# Shaping a nanobody against BolA

A glutamate on a helix of the target, BolA from Hexapoda, is met by several residues from a single loop of the starting nanobody.

Target sequence: MATRVLRIRTLMQGPLSASHVDIINESHMHGVPPDSETHLKVVVVSPQFDGLSLLKRHQKVQELLKEELESGLHALSIIAKTEAEWAKMSGPVDPSPKCMGGFGK

Starting nanobody: EVQLVESGGGVVQPGGSLRLSCVASRISYSDYIMAWYRQTPGNQRDWLATITRKGGEFYADSVKGRFTVSRDNAKNTVYLQMNSLRPEDTALYYCRDLLYDYWGQGTLVTVSS

Predicted complex (target, then binder):
């Protein structure tokens, strides 16, 4: 039987075409067993967020996770970024392709 | 070992309808997430719809309102009902088990007059 975290990752990676998914279990902060998967933070990076407001991005994620929210996911925190936004947050990524297979070849 | 077999593809006129089936062999488990994808020549496979074990339905914006995913648990079968078909829906259609990453071989849908 698949865990909630595995189901969520699967729905982010497949239907949402996510290039990065990080699911942080925060249940230990809420008086339940720490492995309870009841309080999750989802960080998701997807090209499907391009051109969408933060509200629309959150709505897309929440719609895919509606069954989880109805069946034991008590709290869901969402960080939803485009690939461009994520690249800027990860530090100074040179968008130039010159670094691919560069010197020594 | 799981096999997914799509069927129901064919040639249909614009505005027509088709119902695709995906039969899963040797599946006896209580949790799965099944999806439909399509692929046109020279492009990556595009996600269309997902149905969960509990019957949750999710759709790509491009097909919302025209396509409906459903399932028959007794037959281990998921369906894609495609209505109001357009020439741009011409593609090879695949079902996929998202949890275990199995793909069918695909069924061809051609929409042309």
């Amino acid at each position: 039987m698949a865990t909630r975290v595995l189901r969520i990752r699967t729905l982010m990676q497949g239907p949402l075409s996510a290039s990065h998914v990080d699911i942080i279990n925060e249940s230990h902060m809420h008086g339940v067993p720490p492995d309870s998967e009841t309080h999750l933070k989802v960080v998701v990076v997807s090209p499907q967020f391009d051109g969408l407001s933060l509200l629309k991005r959150h709505q897309k994620v929440q719609e895919l996770l509606k069954e989880e929210l109805e069946s034991g996911l008590h709290a869901l925190s969402i960080i939803a970024k485009t690939e461009a936004e994520w690249a800027k947050m990860s530090g100074p990524v040179d968008p130039s392709p010159k670094c691919m297979g560069g010197f020594g070849k | 070992e799981v096999q997914l077999v799509e069927s129901g593809g064919g040639v249909v006129q614009p505005g027509g309808s088709l119902r695709l089936s995906c039969v899963a062999s040797r599946i006896s488990y209580s949790d799965y997430i099944m999806a439909w994808y399509r692929q046109t020549p020279g492009n990556q496979r595009d996600w269309l719809a997902t149905i969960t074990r509990k019957g949750g339905e999710f759709y790509a914006d491009s097909v919302k309102g025209r396509f409906t995913v459903s399932r028959d648990n007794a037959k281990n079968t998921v369906y894609l009902q495609m209505n109001s078909l357009r020439p741009e829906d011409t593609a090879l259609y695949y079902c996929r088990d998202l949890l275990y990453d199995y793909w069918g071989q695909g069924t061809l849908v051609t929409v042309s007059s």

Structures and outcomes alike are computed, with each effect inferred by comparing modelled interfaces, and nothing is measured. Numbering is sequential along each chain, without an antibody scheme.

That glutamate is the target's E67, met by the binder's CDR2. CDR1 and CDR3 lie against the helix carrying the target's R7, T10 and L11. Each candidate mutates the working design, the best binder so far, and is compared with it.

## G55->S and G56->L

In CDR2, G55 only grazes the target's E67, while G56 hydrogen-bonds to it through the backbone. If we make both mutations, do we lose predicted affinity?

Result: Yes, it falls sharply, and no reliable pose emerges. Either new side chain may crowd the loop or restrict its backbone.

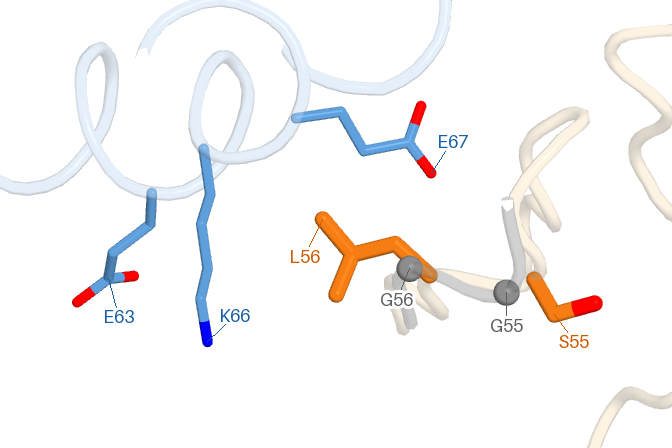
G55->S and G56->L near the target's E63, K66 and E67, with old side chains gray, new ones orange and target residues blue. Each close-up shows one of several predicted models, with close polar atoms joined by dashes; some don't hold up in repeat predictions, and the text doesn't count them.

## I33->V and K54->S

I33 in CDR1 rests on the target's R7 and L11. K54 in CDR2 lies against E67 and hydrogen-bonds to S71. Would this candidate outcompete the working design?

Result: No, it is predicted to lose badly, with its placement uncertain. Shorter side chains may fall short of the target, and serine also gives up a positive charge beside E67.

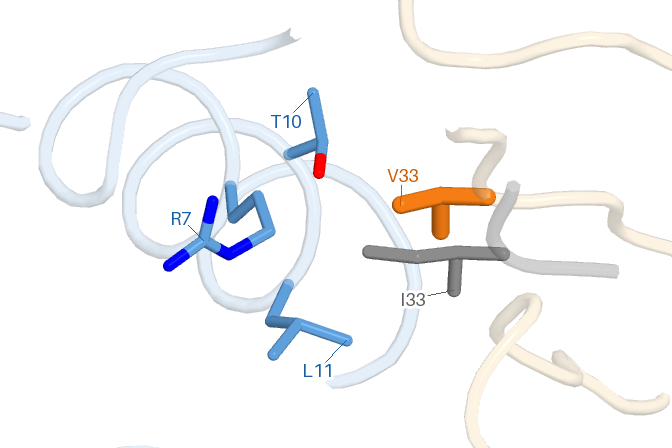
I33->V near the target's R7, T10 and L11.

## G56->R and L99->V

G56 makes its backbone bond to the target's E67, and L99 in CDR3 touches A2, R7 and T10. Does this pair favour binding or disfavour it?

Result: It strongly disfavours predicted binding, leaving no dependable pose. Arginine complements glutamate in charge but may not fit here, and valine may lack leucine's reach.

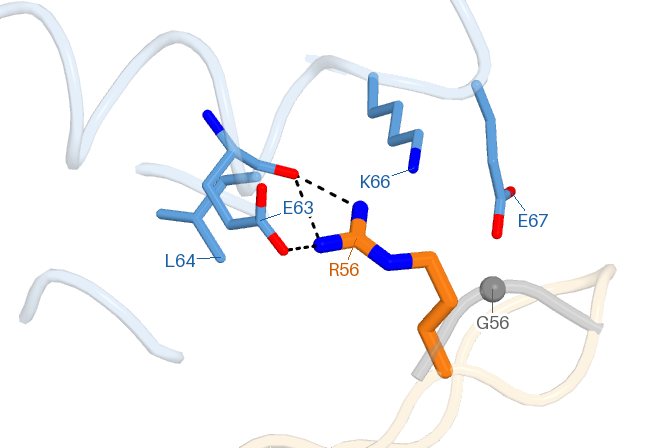
G56->R near the target's E63, L64, K66 and E67.

## Y32->E and G56->A

Y32 in CDR1 has no lasting target contact, and G56 bonds to the target's E67. If these were the only differences, would binding remain the same?

Result: No, it is predicted to increase, and this becomes the working design. E32 meets the target's M1 and A2, hydrogen-bonding to the backbone of A2, while A56 rests on E67. The binder's I33 gains T10, though D31 loses a salt bridge with R7. The added contacts plausibly outweigh that loss, but neither mutation can be credited alone.

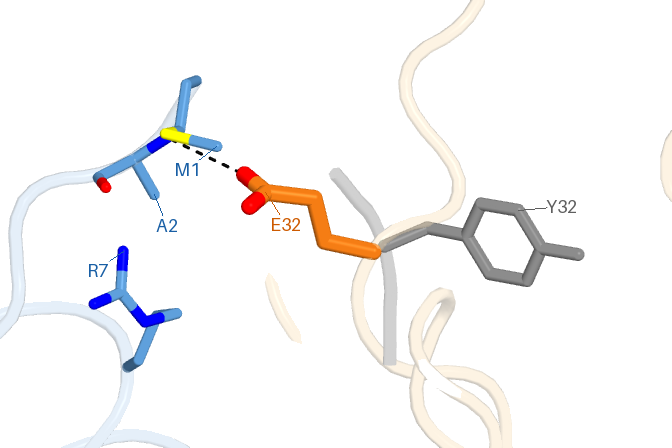
Y32->E near the target's M1, A2 and R7.

## A56->V and L99->G

A56 sits against the target's E67, and L99 now touches A2, L6 and T10. If we make both mutations, do we lose predicted affinity?

Result: Yes, a great deal, and no trustworthy pose remains. Glycine removes a hydrophobic side chain entirely, while branched valine may crowd CDR2.

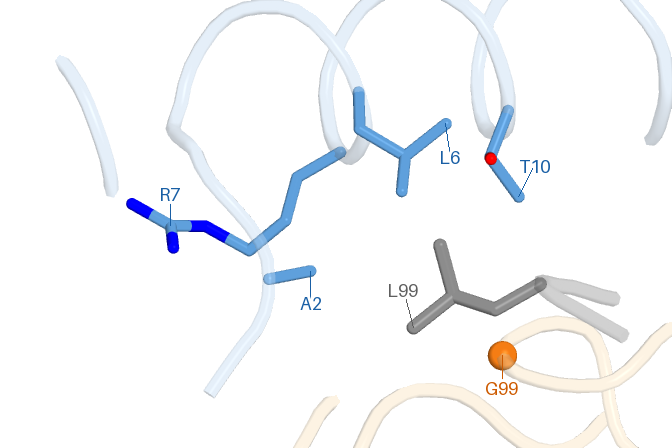
L99->G laid onto the earlier design's pose, near the target's A2, L6, R7 and T10.

## L99->Y

L99 nestles against the target's A2, L6 and T10. Would a tyrosine variant outcompete the working design?

Result: No, it is expected to lose heavily, and it cannot be placed reliably. The rigid ring and polar hydroxyl probably suit this patch less well than a compact aliphatic side chain.

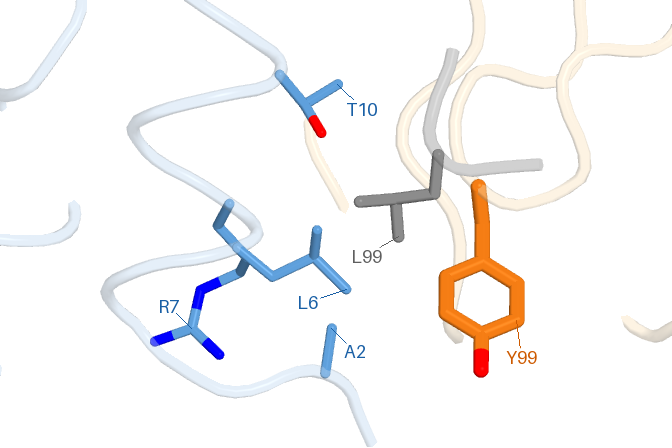
L99->Y laid onto the earlier design's pose, near the target's A2, L6, R7 and T10.

## F58->P and L99->K

F58 in CDR2 covers the target's E63, L64 and K66, while L99 touches A2, L6 and T10. Does this pair favour binding or disfavour it?

Result: It greatly disfavours modelled binding, and the pose is unresolved. Proline removes the aromatic surface and may distort the backbone. Lysine may bring unwelcome positive charge near the target's R7.

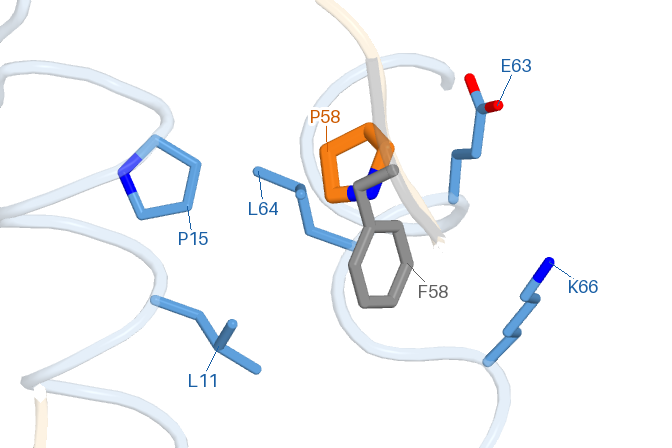
F58->P laid onto the earlier design's pose, near the target's L11, P15, E63, L64 and K66.

## F58->Q and L99->I

F58 lies across the target's E63, L64 and K66, and L99 against A2, L6 and T10. With only these differences, would binding remain the same?

Result: No, it is predicted to decrease. Q58 touches E63 and L64 and hydrogen-bonds to the backbone of E63, but misses K66. I99 keeps leucine's partners and adds R7, while the binder's I33 loses T10. The new contacts apparently fail to repay the lost packing.

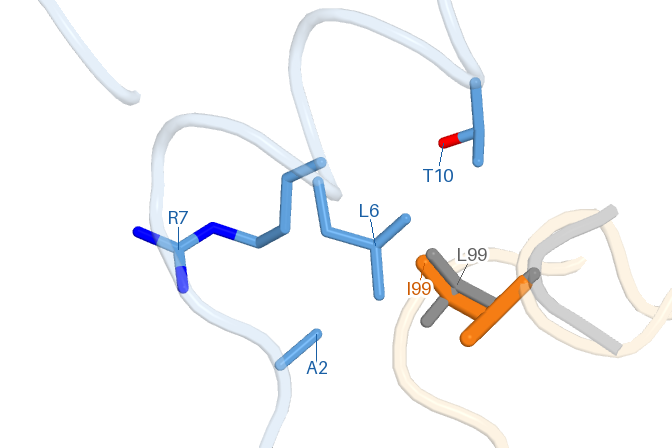
L99->I near the target's A2, L6, R7 and T10.

## I33->F and Y100->N

I33 touches the target's R7, T10 and L11, while Y100 in CDR3 has no consistent partner. If we make both mutations, do we lose predicted affinity?

Result: No, we gain it, and both are carried forward. F33 keeps the same partners, and N100 makes no lasting contact. The ring may cover the helix more fully, although a contribution from N100 cannot be excluded.

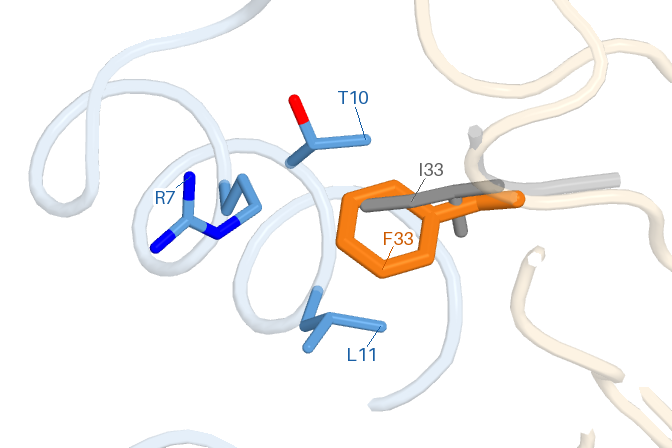
I33->F near the target's R7, T10 and L11.

## A56->L and F58->R

A56 rests on the target's E67 and bonds to it through the backbone. F58 covers E63, L64 and K66. Would this candidate outcompete the working design?

Result: No, it is predicted to fall far behind, without a settled pose. Leucine may be too bulky, and arginine puts a charge beside the target's hydrophobic L64 and positive K66.

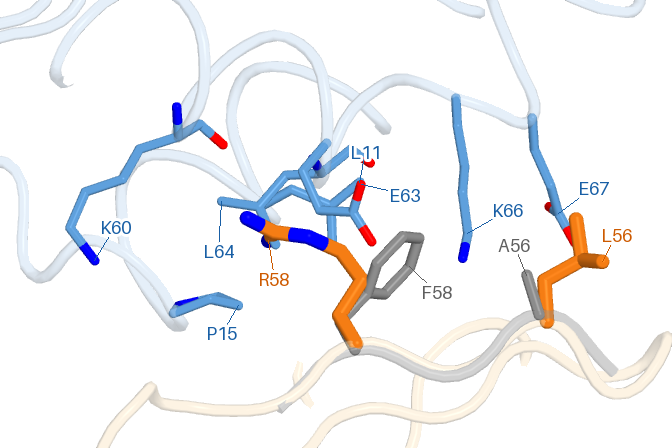
A56->L and F58->R laid onto the earlier design's pose, near the target's L11, P15, K60, E63, L64, K66 and E67.

## D31->F

D31 in CDR1 no longer has a regular target partner. Does phenylalanine here favour binding or disfavour it?

Result: It favours predicted binding and joins the working design. F31 makes no lasting contact either, so the contacts do not explain the gain.

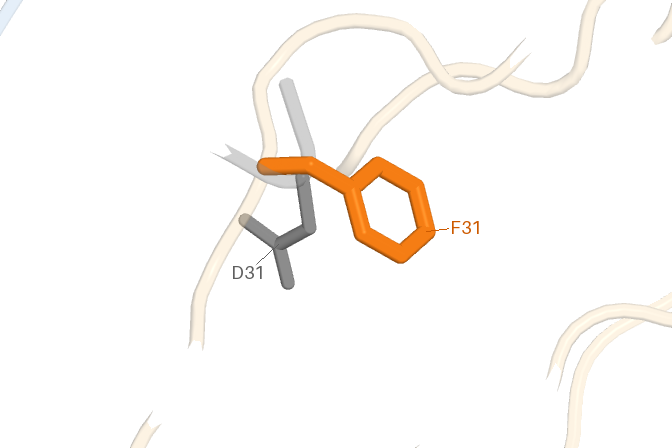
D31->F, with no target residue close enough to be drawn.

## F58->Y and L98->I

F58 lies on the target's E63, L64 and K66, and L98 in CDR3 on P15. With only these differences, would binding remain the same?

Result: No, it is predicted to drop steeply, with no convincing pose. Both mutations look conservative, but an added hydroxyl or a shifted branch could upset a close fit.

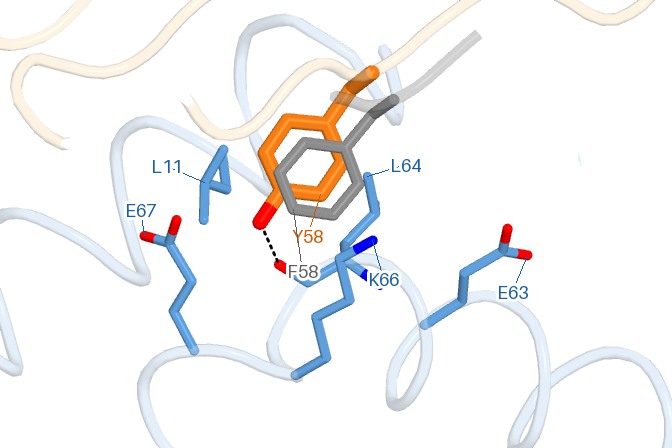
F58->Y near the target's L11, E63, L64, K66 and E67.

## F33->W

F33 spans the target's R7, T10 and L11. If we substitute tryptophan, do we lose predicted affinity?

Result: Yes, it plunges, and the pose becomes uncertain. A space that accepts isoleucine or phenylalanine is probably too small for the double ring.

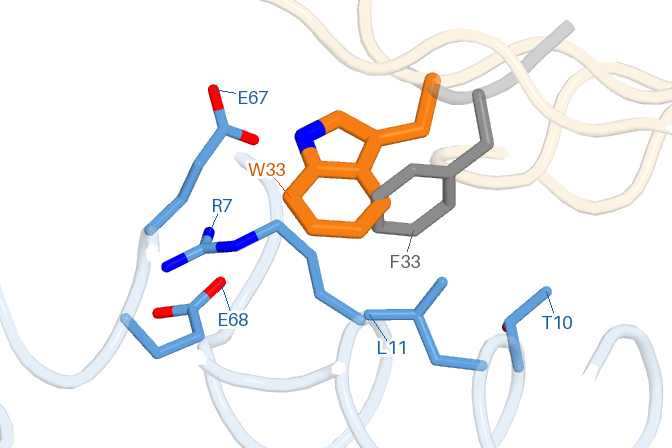
F33->W near the target's R7, T10, L11, E67 and E68.

## K54->E

K54 lies alongside the target's E67. Would a glutamate variant outcompete the working design?

Result: No, it is expected to lose by a wide margin. E54 puts a negative charge close to E67, likely turning attraction into repulsion.

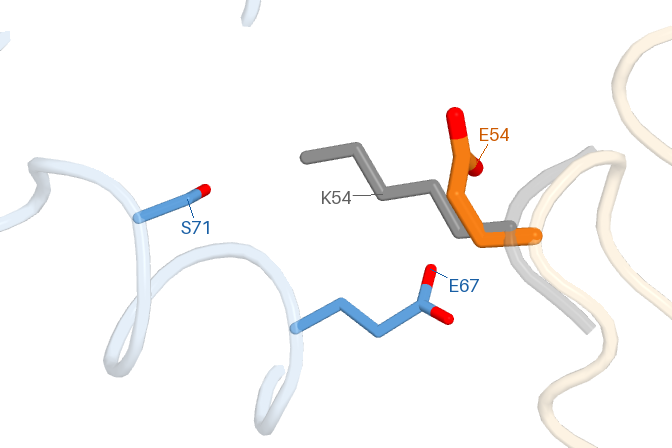
K54->E near the target's E67 and S71.

## T52->P

T52 in CDR2 presses against the target's E67 and hydrogen-bonds to it. Does proline favour binding or disfavour it?

Result: It disfavours predicted binding. P52 makes no stable contact, and the binder's K54 and A56 also lose hold of E67. Proline cannot donate a hydrogen bond and probably reshapes the loop.

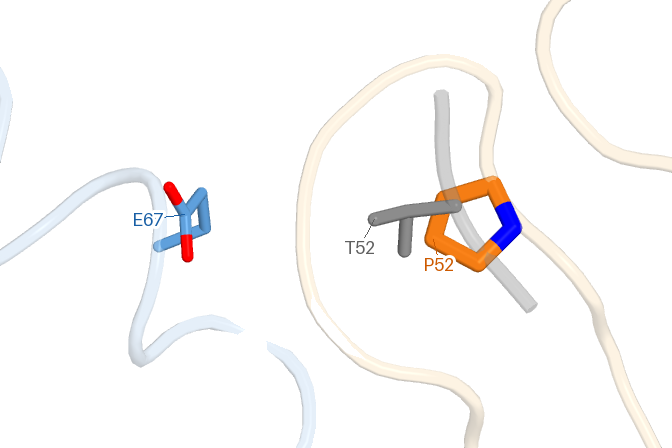
T52->P near the target's E67.

## K54->F

K54 rests its long, positively charged side chain on the target's E67. If phenylalanine were the only difference, would binding remain the same?

Result: No, it is predicted to decrease. F54 still touches E67, which suggests that packing cannot replace the charge. This fits the larger loss when the charge is reversed.

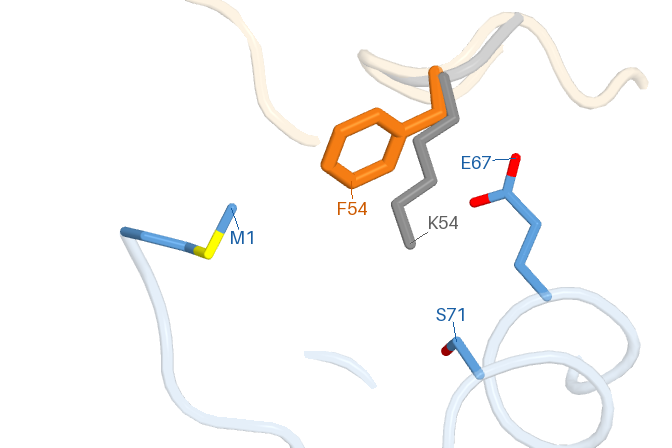
K54->F near the target's M1, E67 and S71.

## What this target wants

The best design combines D31->F, Y32->E, I33->F, G56->A and Y100->N. It is predicted to bind far better than the start, with a confidently modelled interface.

Final nanobody: EVQLVESGGGVVQPGGSLRLSCVASRISYSFEFMAWYRQTPGNQRDWLATITRKGAEFYADSVKGRFTVSRDNAKNTVYLQMNSLRPEDTALYYCRDLLNDYWGQGTLVTVSS

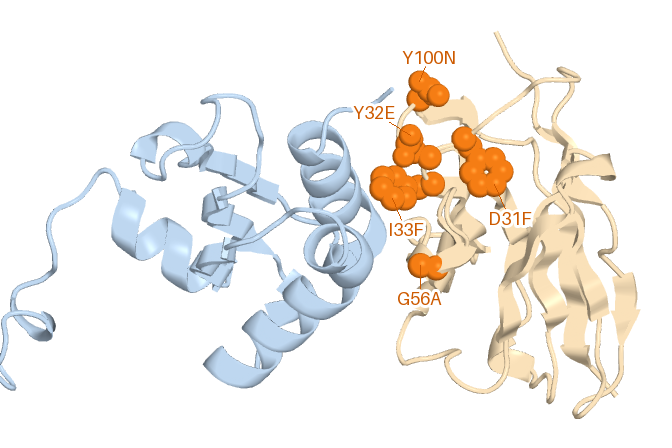
The final complex, with the target pale blue, the binder pale orange and side chains that differ from the start as orange spheres.

Around the target's E67, the predictions favour a hydrogen-bonding T52, a positive K54 and a small A56. They favour F58 across the target's E63, L64 and K66, although every alternative at 58, like every larger one at 56, comes with a second mutation.

On the other helix, they favour hydrophobic side chains of fitting size: F33 on the target's R7, T10 and L11, and L99 on A2, L6 and T10. The binder's E32 reaches A2, and L98 and framework W47 rest on P15. Framework D61, untested like W47, forms a salt bridge with the target's K60.

The clearest things to avoid, each predicted to weaken binding on its own, are proline at 52, glutamate or phenylalanine at 54, and oversized rings such as tryptophan at 33 or tyrosine at 99.